Interviewer: The target is a 5'-3' exonuclease from the Terrabacteria group.

Target sequence: MGKLILIDGNSIANRAFYALPLLTNEKGIYTNAVYGFAMMLNNVLENEKPDHVLVAFDAGKTTFRHQTFKGYKGGRQKTPSELSEQFPFIRELLDAYDIPHYELKDYEADDIIGTLAKKAEQDKLETIIITGDRDLTQLASEQTTVYITRKGITDMEKKHT

Starting minibinder: MIKRILKIIKSFLVFLKYLLAMVRSLKKSDYSDKEKKKILKQFAKDFEAETRRFKRQIKEALQ

Predicted structure:
């Protein structure tokens, strides 16, 4: 009966970072991703009015597990430092909103989201996944809808309707 | 009621914090005056939209 939103924190921050001007303040700190994240969050909360929200983040470096399985050009694209430096501010934003956020050492956000979406489906909870990563569309089901960000932070494509 | 209103205010103030940070950074940037004006116009649209959302949320919380 409840509604759960699962947010792919790294994917959304990445979309905000590339969608907004890359500008530095007097201390050399960038805020475009955190600004875009705030706008997306405000929009989603108003439109969907969820009972529960959770944001999943990658655990930063996934060094030894992914090093073992990486090919020459395999693995994830490295996050620019200008974006990675904004994640503490994004977590502070989420704390101000009272929104729980999770990262687990050696796990990616999509692993966390996949696990939680499966548990929510078993509990018959309506679930919405918000991501910029089309690979997560495979999680769509009758109880799980995947929203893929398009152009602009608040413009989303609904998958599995 | 009071906790909901404080949360709405806090969220709006956090948005304003980052909007102002973007505006300050734009003023100091190497963008041309033409590009700065274009980007500021978008920031003003963002501010207007978020102010409308804020007012609506406060009105709903007072009902």
């Amino acid at each position: 009966m409840g509604k759960l939103i699962l947010i792919d924190g790294n994917s959304i921050a990445n979309r905000a970072f590339y969608a907004l001007p890359l500008l530095t303040n007097e201390k050399g700190i960038y805020t475009n991703a955190v600004y875009g994240f705030a706008m997306m969050l405000n929009n989603v909360l108003e439109n969907e009015k969820p009972d529960h929200v959770l944001v999943a983040f990658d655990a930063g470096k996934t060094t030894f597990r992914h090093q073992t399985f990486k090919g020459y050009k395999g693995g994830r694209q490295k996050t620019p430092s200008e974006l990675s430096e904004q994640f503490p501010f994004i977590r502070e934003l989420l704390d101000a909103y009272d929104i729980p956020h999770y990262e687990l050492k050696d796990y990616e956000a999509d692993d966390i989201i996949g696990t939680l979406a499966k548990k929510a489906e078993q509990d018959k909870l309506e679930t919405i996944i918000i991501t910029g990563d089309r690979d997560l569309t495979q999680l769509a089901s009758e109880q799980t809808t995947v929203y893929i960000t398009r152009k602009g932070i608040t413009d989303m494509e609904k998958k599995h309707t | 009621m009071i906790k909901r209103i404080l949360k709405i205010i806090k969220s709006f103030l956090v948005f304003l914090k980052y909007l102002l940070a973007m505006v300050r950074s734009l003023k100091k940037s190497d963008y041309s005056d033409k590009e700065k004006k274009k980007i500021l116009k978008q920031f003003a649209k963002d501010f207007e939209a978020e102010t409308r959302r804020f007012k609506r949320q406060i009105k709903e919380a007072l009902q």

Nothing here is measured: the structures and all changes in binding are computed predictions.

The first round is Arg56Tyr, in the binder's second helix. What happens?

Designer: Predicted binding is weaker, so the starting design remains the parent, the one each swap is made on. Arg56 forms a salt bridge with the target's Glu46, which an uncharged tyrosine cannot do. That may be the cost, though the variant's placement is too uncertain to describe its contacts.

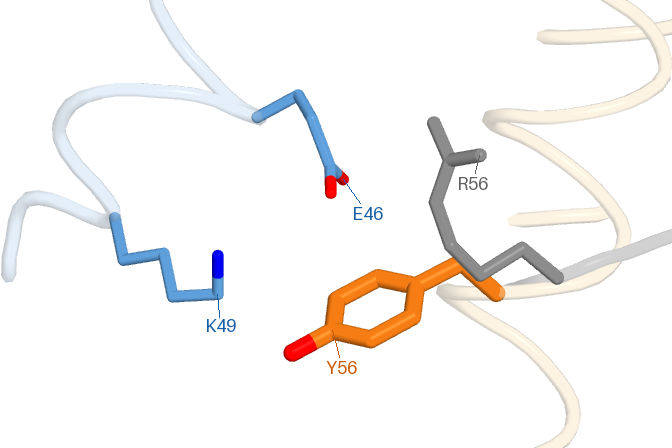
Binder swap Arg56Tyr, with the old side chain in gray, the new one in orange, and target residues Glu46 and Lys49 in blue. Dashes in these pictures mark polar contacts in a single prediction; a bond that most other predictions lack is treated as absent in the text.

Interviewer: What about Ser11Val, in the first helix?

Designer: The modelled interface improves greatly, and this becomes the parent. Both side chains rest against the target's Tyr97, but nonpolar valine probably suits the aromatic ring better than a hydroxyl does. Elsewhere, binder Lys7 and Arg53 gain hydrogen bonds to the target backbone at Tyr97 and Asn42 respectively, while binder Val14 loses contact with target Leu93.

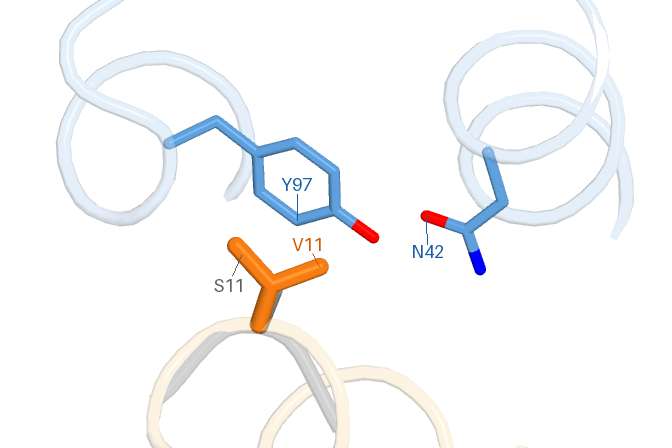
Ser11Val, shown with the target's Asn42 and Tyr97.

Interviewer: How does Phe15Asp fare, one turn along that helix?

Designer: It is a poorer predicted binder and is set aside. Phe15 lies against the target's Tyr35, whereas aspartate contacts target Tyr97 and hydrogen bonds to it. Binder Lys28 and Arg53 also lose contacts. The new bond probably cannot repay the cost of removing a ring and putting a charge on a largely nonpolar surface.

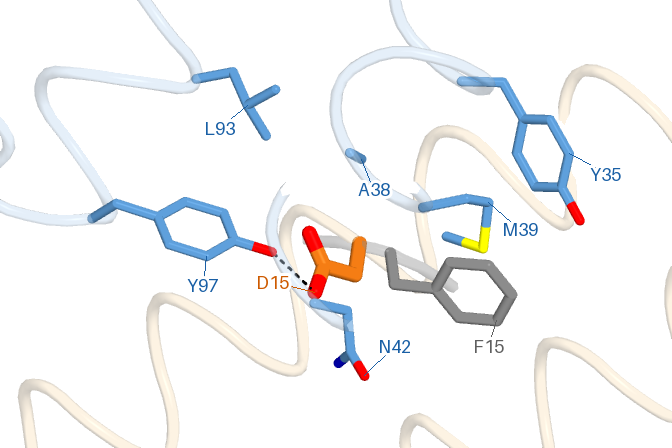
Phe15Asp among target residues including Tyr35, Met39 and Tyr97.

Interviewer: And Leu19Val, also in the first helix?

Designer: Predicted binding is much weaker, so leucine stays. Leu19 touches the target's Tyr35. Valine is shorter and less favorable in a helix, so it may fail to reach the ring or unsettle the fold. With no reliable placement for this variant, both explanations are tentative.

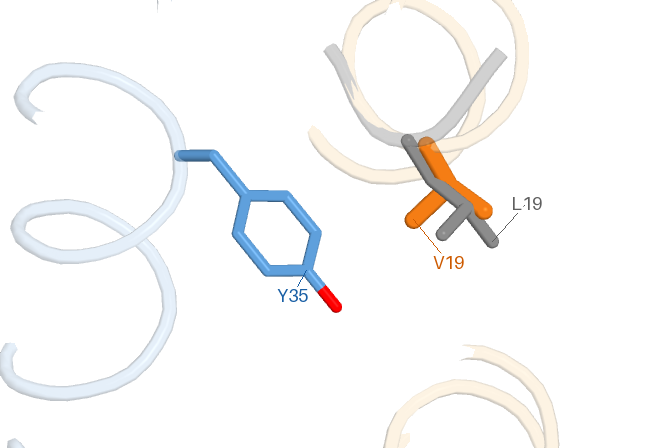
Leu19Val, shown with the target's Tyr35.

Interviewer: What does Lys7Asp do, near the start of the binder?

Designer: The modelled interface deteriorates, and the parent is unchanged. Lys7 lies against the target's Asp98, forms a salt bridge with it, and hydrogen bonds to the backbone of target Tyr97. Aspartate gives up these interactions and brings a negative charge close to Asp98, likely turning attraction into repulsion.

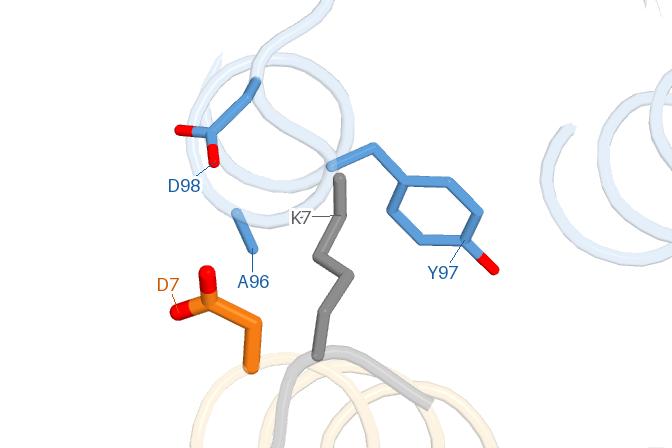
Lys7Asp with target residues Ala96, Tyr97 and Asp98.

Interviewer: How about Tyr18Met, in the middle of the first helix?

Designer: That is expected to be a weaker binder, so tyrosine is kept. Its ring spans the target's Thr31, Val34 and Tyr35, while methionine misses Thr31. Neighboring contacts shift both ways, with binder Met22 also leaving Thr31 but gaining target Leu23. A broad, rigid ring seems to cover this patch better than a flexible chain.

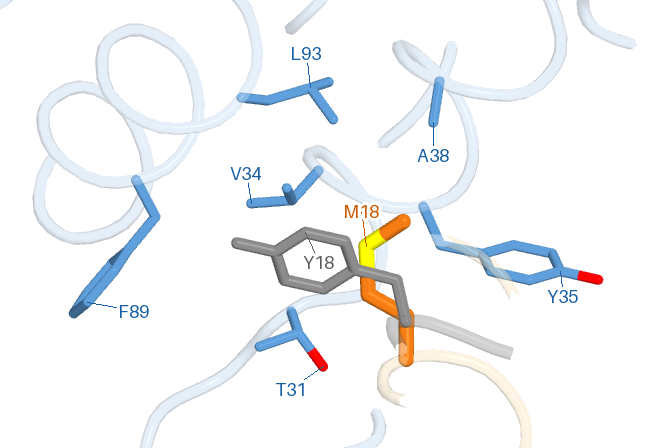
Tyr18Met among target residues including Thr31, Val34 and Tyr35.

Interviewer: Ser29Leu sits in the loop between the binder's helices. What is the result?

Designer: The modelled interface deteriorates sharply, and the swap is dropped. Serine only grazes the target's Leu23, while leucine settles against both Pro21 and Leu23 of that target loop. However, binder Tyr31 loses Leu23, binder Ser25 loses its hydrogen bond to the backbone of target Asn25, and binder Lys28 loses its salt bridge to target Glu26. Other contacts form, but the added bulk may displace a better arrangement.

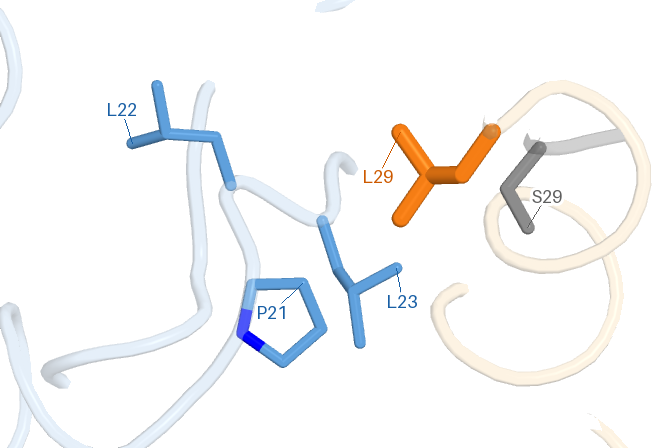
Ser29Leu with target Pro21, Leu22 and Leu23, the old binder superimposed on the new pose.

Interviewer: Back in the first helix, what comes of Met22Leu?

Designer: It makes a poorer predicted binder, so methionine remains. Met22 reaches the target's Thr31, Asn32 and Tyr35. Leucine trades Thr31 for target Leu23, and binder Ser25 again loses its bond to the target backbone. Both side chains are hydrophobic, which suggests that methionine's unbranched shape is what fits.

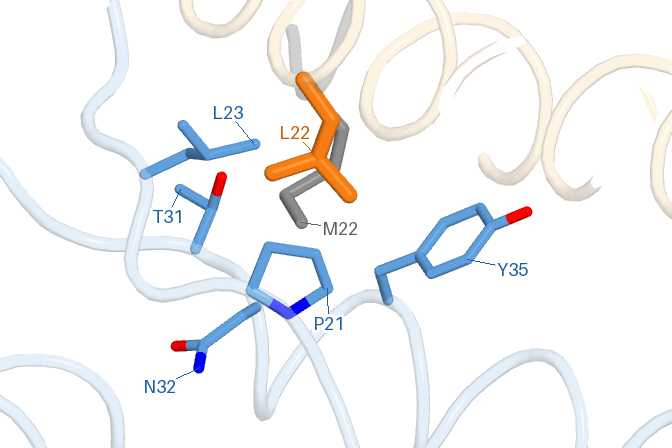
Met22Leu with target residues including Leu23, Thr31, Asn32 and Tyr35.

Interviewer: This round returns to binder position 56 with Arg56Met. How does it compare?

Designer: Predicted binding is weaker than the parent's, and arginine stays. The salt bridge to target Glu46 disappears, and methionine finds no lasting contact in its place. Since tyrosine also falls short here, the positive charge is probably what matters.

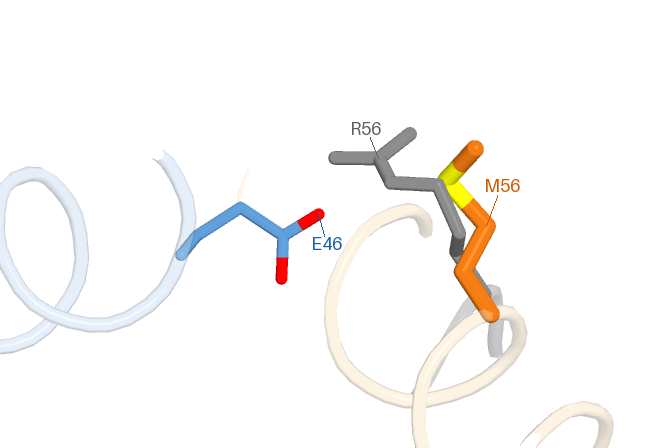
Arg56Met, shown with the target's Glu46.

Interviewer: And Arg53Met, a turn earlier in the second helix?

Designer: This is a better predicted binder, and it becomes the parent. Arg53 lies against the target's Asn42 and Glu46, with a backbone hydrogen bond to the former and a salt bridge to the latter. Methionine keeps the packing without either polar interaction, and the bridge from binder Lys28 to target Glu26 also goes. The contacts alone don't explain the gain, though methionine may fill the space without the cost of stripping water from a charge.

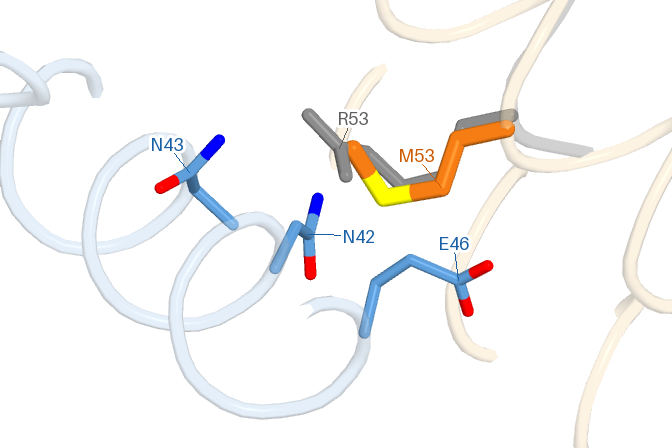
Arg53Met with target residues Asn42, Asn43 and Glu46.

Interviewer: What follows from Ala49Lys, in the same helix?

Designer: Predicted binding is about the same, so the parent stands. Alanine has no consistent contact with the target, and lysine merely brushes its Asn43 and Thr154. The position appears too peripheral for the longer side chain to help.

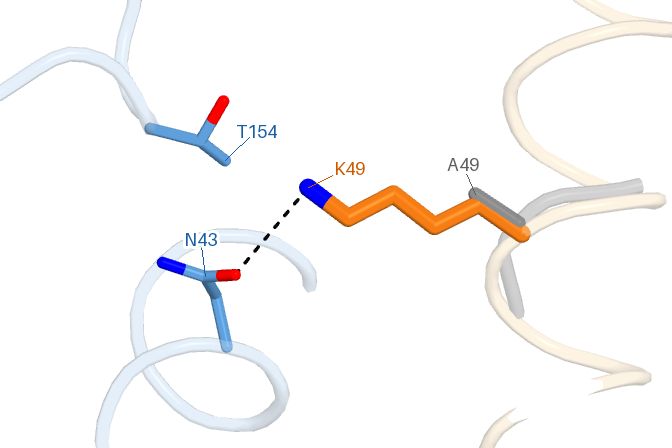
Ala49Lys, shown with the target's Asn43 and Thr154.

Interviewer: What about Asp46Glu, also in the binder's second helix?

Designer: The modelled interface holds level, and aspartate is retained. Either acid hydrogen bonds to the target's Tyr35 and sits against that residue and Met39. The site seems to tolerate the extra length as long as those contacts survive.

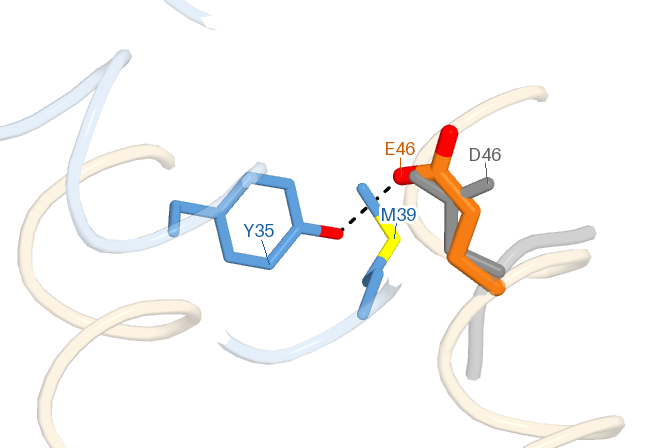
Asp46Glu with target residues Tyr35 and Met39.

Interviewer: How does Lys10Met do, in the first helix?

Designer: Expected binding hardly changes, and the swap isn't carried forward. Lysine rests on the target's Ala96, which methionine only skims. Binder Lys28 regains its salt bridge to target Glu26 while binder Lys7 loses its bridge to target Asp98, so the changes may offset each other.

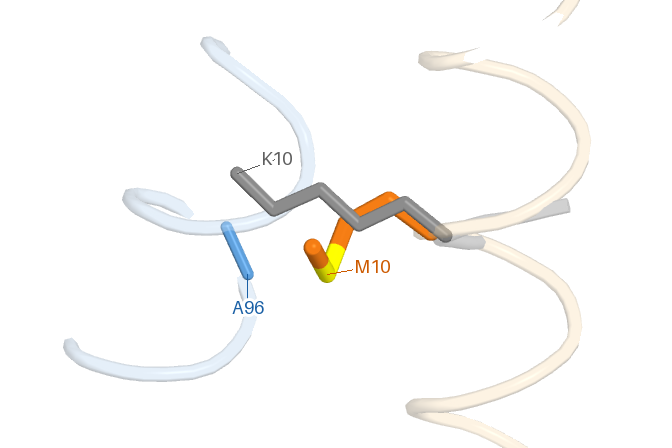
Lys10Met, shown with the target's Ala96.

Interviewer: And Ser25Gly, toward the end of that helix?

Designer: Predicted binding is stronger, making this the parent. Serine presses against the target's Leu23, whereas glycine has only glancing contact with Leu23 and Thr24. Meanwhile, binder Met22 and Phe43 gain contact with Leu23, and binder Tyr31 with target Pro21. Glycine usually costs helix stability, but here removing the side chain may let larger neighbors close around the target loop.

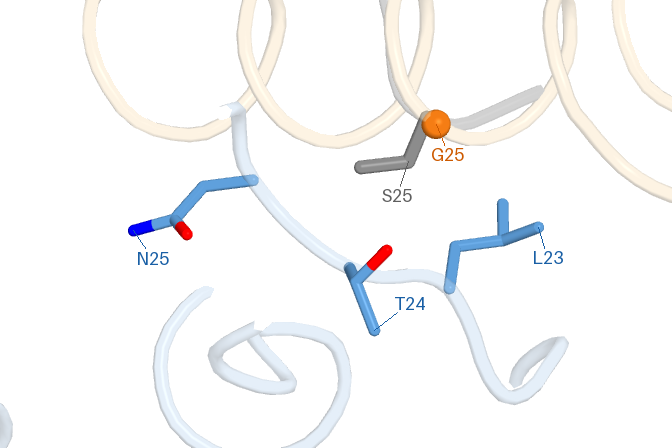
Ser25Gly with target residues Leu23, Thr24 and Asn25.

Interviewer: What happens with Ala21Ser, one turn back?

Designer: It is a comparable predicted binder, so alanine stays. Alanine nestles against the target's Asn25 and Thr31, and serine replaces that packing with a hydrogen bond to Thr31. It looks like an even trade, perhaps because the hydroxyl could bond just as well to water.

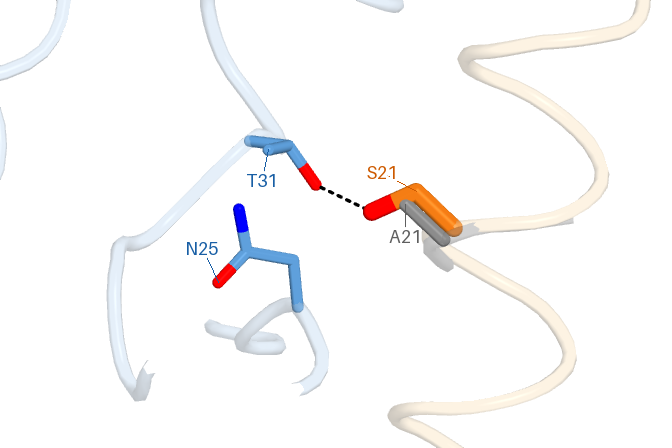
Ala21Ser, shown with the target's Asn25 and Thr31.

Interviewer: What does Tyr31Glu do, in the binder's loop?

Designer: The modelled interface deteriorates, and the parent keeps tyrosine. Its ring covers the target's Pro21 and Leu23, while glutamate makes no sustained contact. Those nonpolar side chains presumably offer little to a carboxylate.

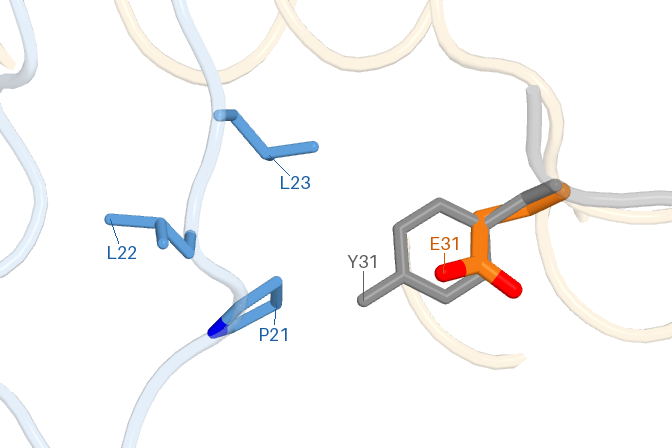
Tyr31Glu with target residues Pro21, Leu22 and Leu23.

Interviewer: Which design ranks highest overall?

Designer: The one carrying Ser11Val, Ser25Gly and Arg53Met. It is expected to be a much stronger binder than the starting design, and its interface is modelled with confidence.

Its sequence: MIKRILKIIKVFLVFLKYLLAMVRGLKKSDYSDKEKKKILKQFAKDFEAETRMFKRQIKEALQ

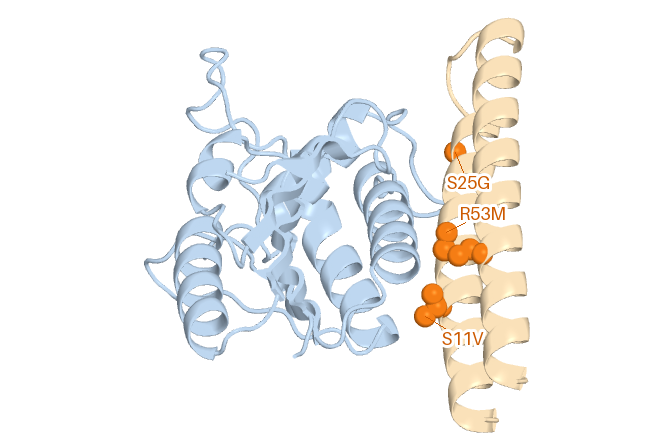
The whole final complex, with the target in pale blue, the binder in pale orange, and side chains that differ from the start as orange spheres.

Interviewer: So what does this target want from a binder?

Designer: The predictions favor a hydrophobic face around the target's Tyr35, with aromatic rings at binder positions 15 and 18, leucine at 19 and methionine at 22. Shape appears to matter, since even nonpolar replacements at 18, 19 and 22 weaken predicted binding. At binder position 46, either acid can hydrogen bond to that same tyrosine.

Beyond this core, they favor valine over serine at binder position 11, against target Tyr97, and methionine over arginine at 53, against target Asn42 and Glu46. At the target's Pro21 and Leu23, they prefer a ring at binder position 31, with glycine at 25 apparently making room.

Positive side chains are favored at binder positions 7 and 56, facing target Asp98 and Glu46 respectively. Not every salt bridge is needed, though, as the best design does without those from binder positions 28 and 53. The swaps at 10, 21 and 49 make little predicted difference.

The predictions argue against acids at binder positions 7, 15 and 31, against shortening Leu19, and against leucine's bulk at 29, where new contacts seem to come at the expense of existing ones.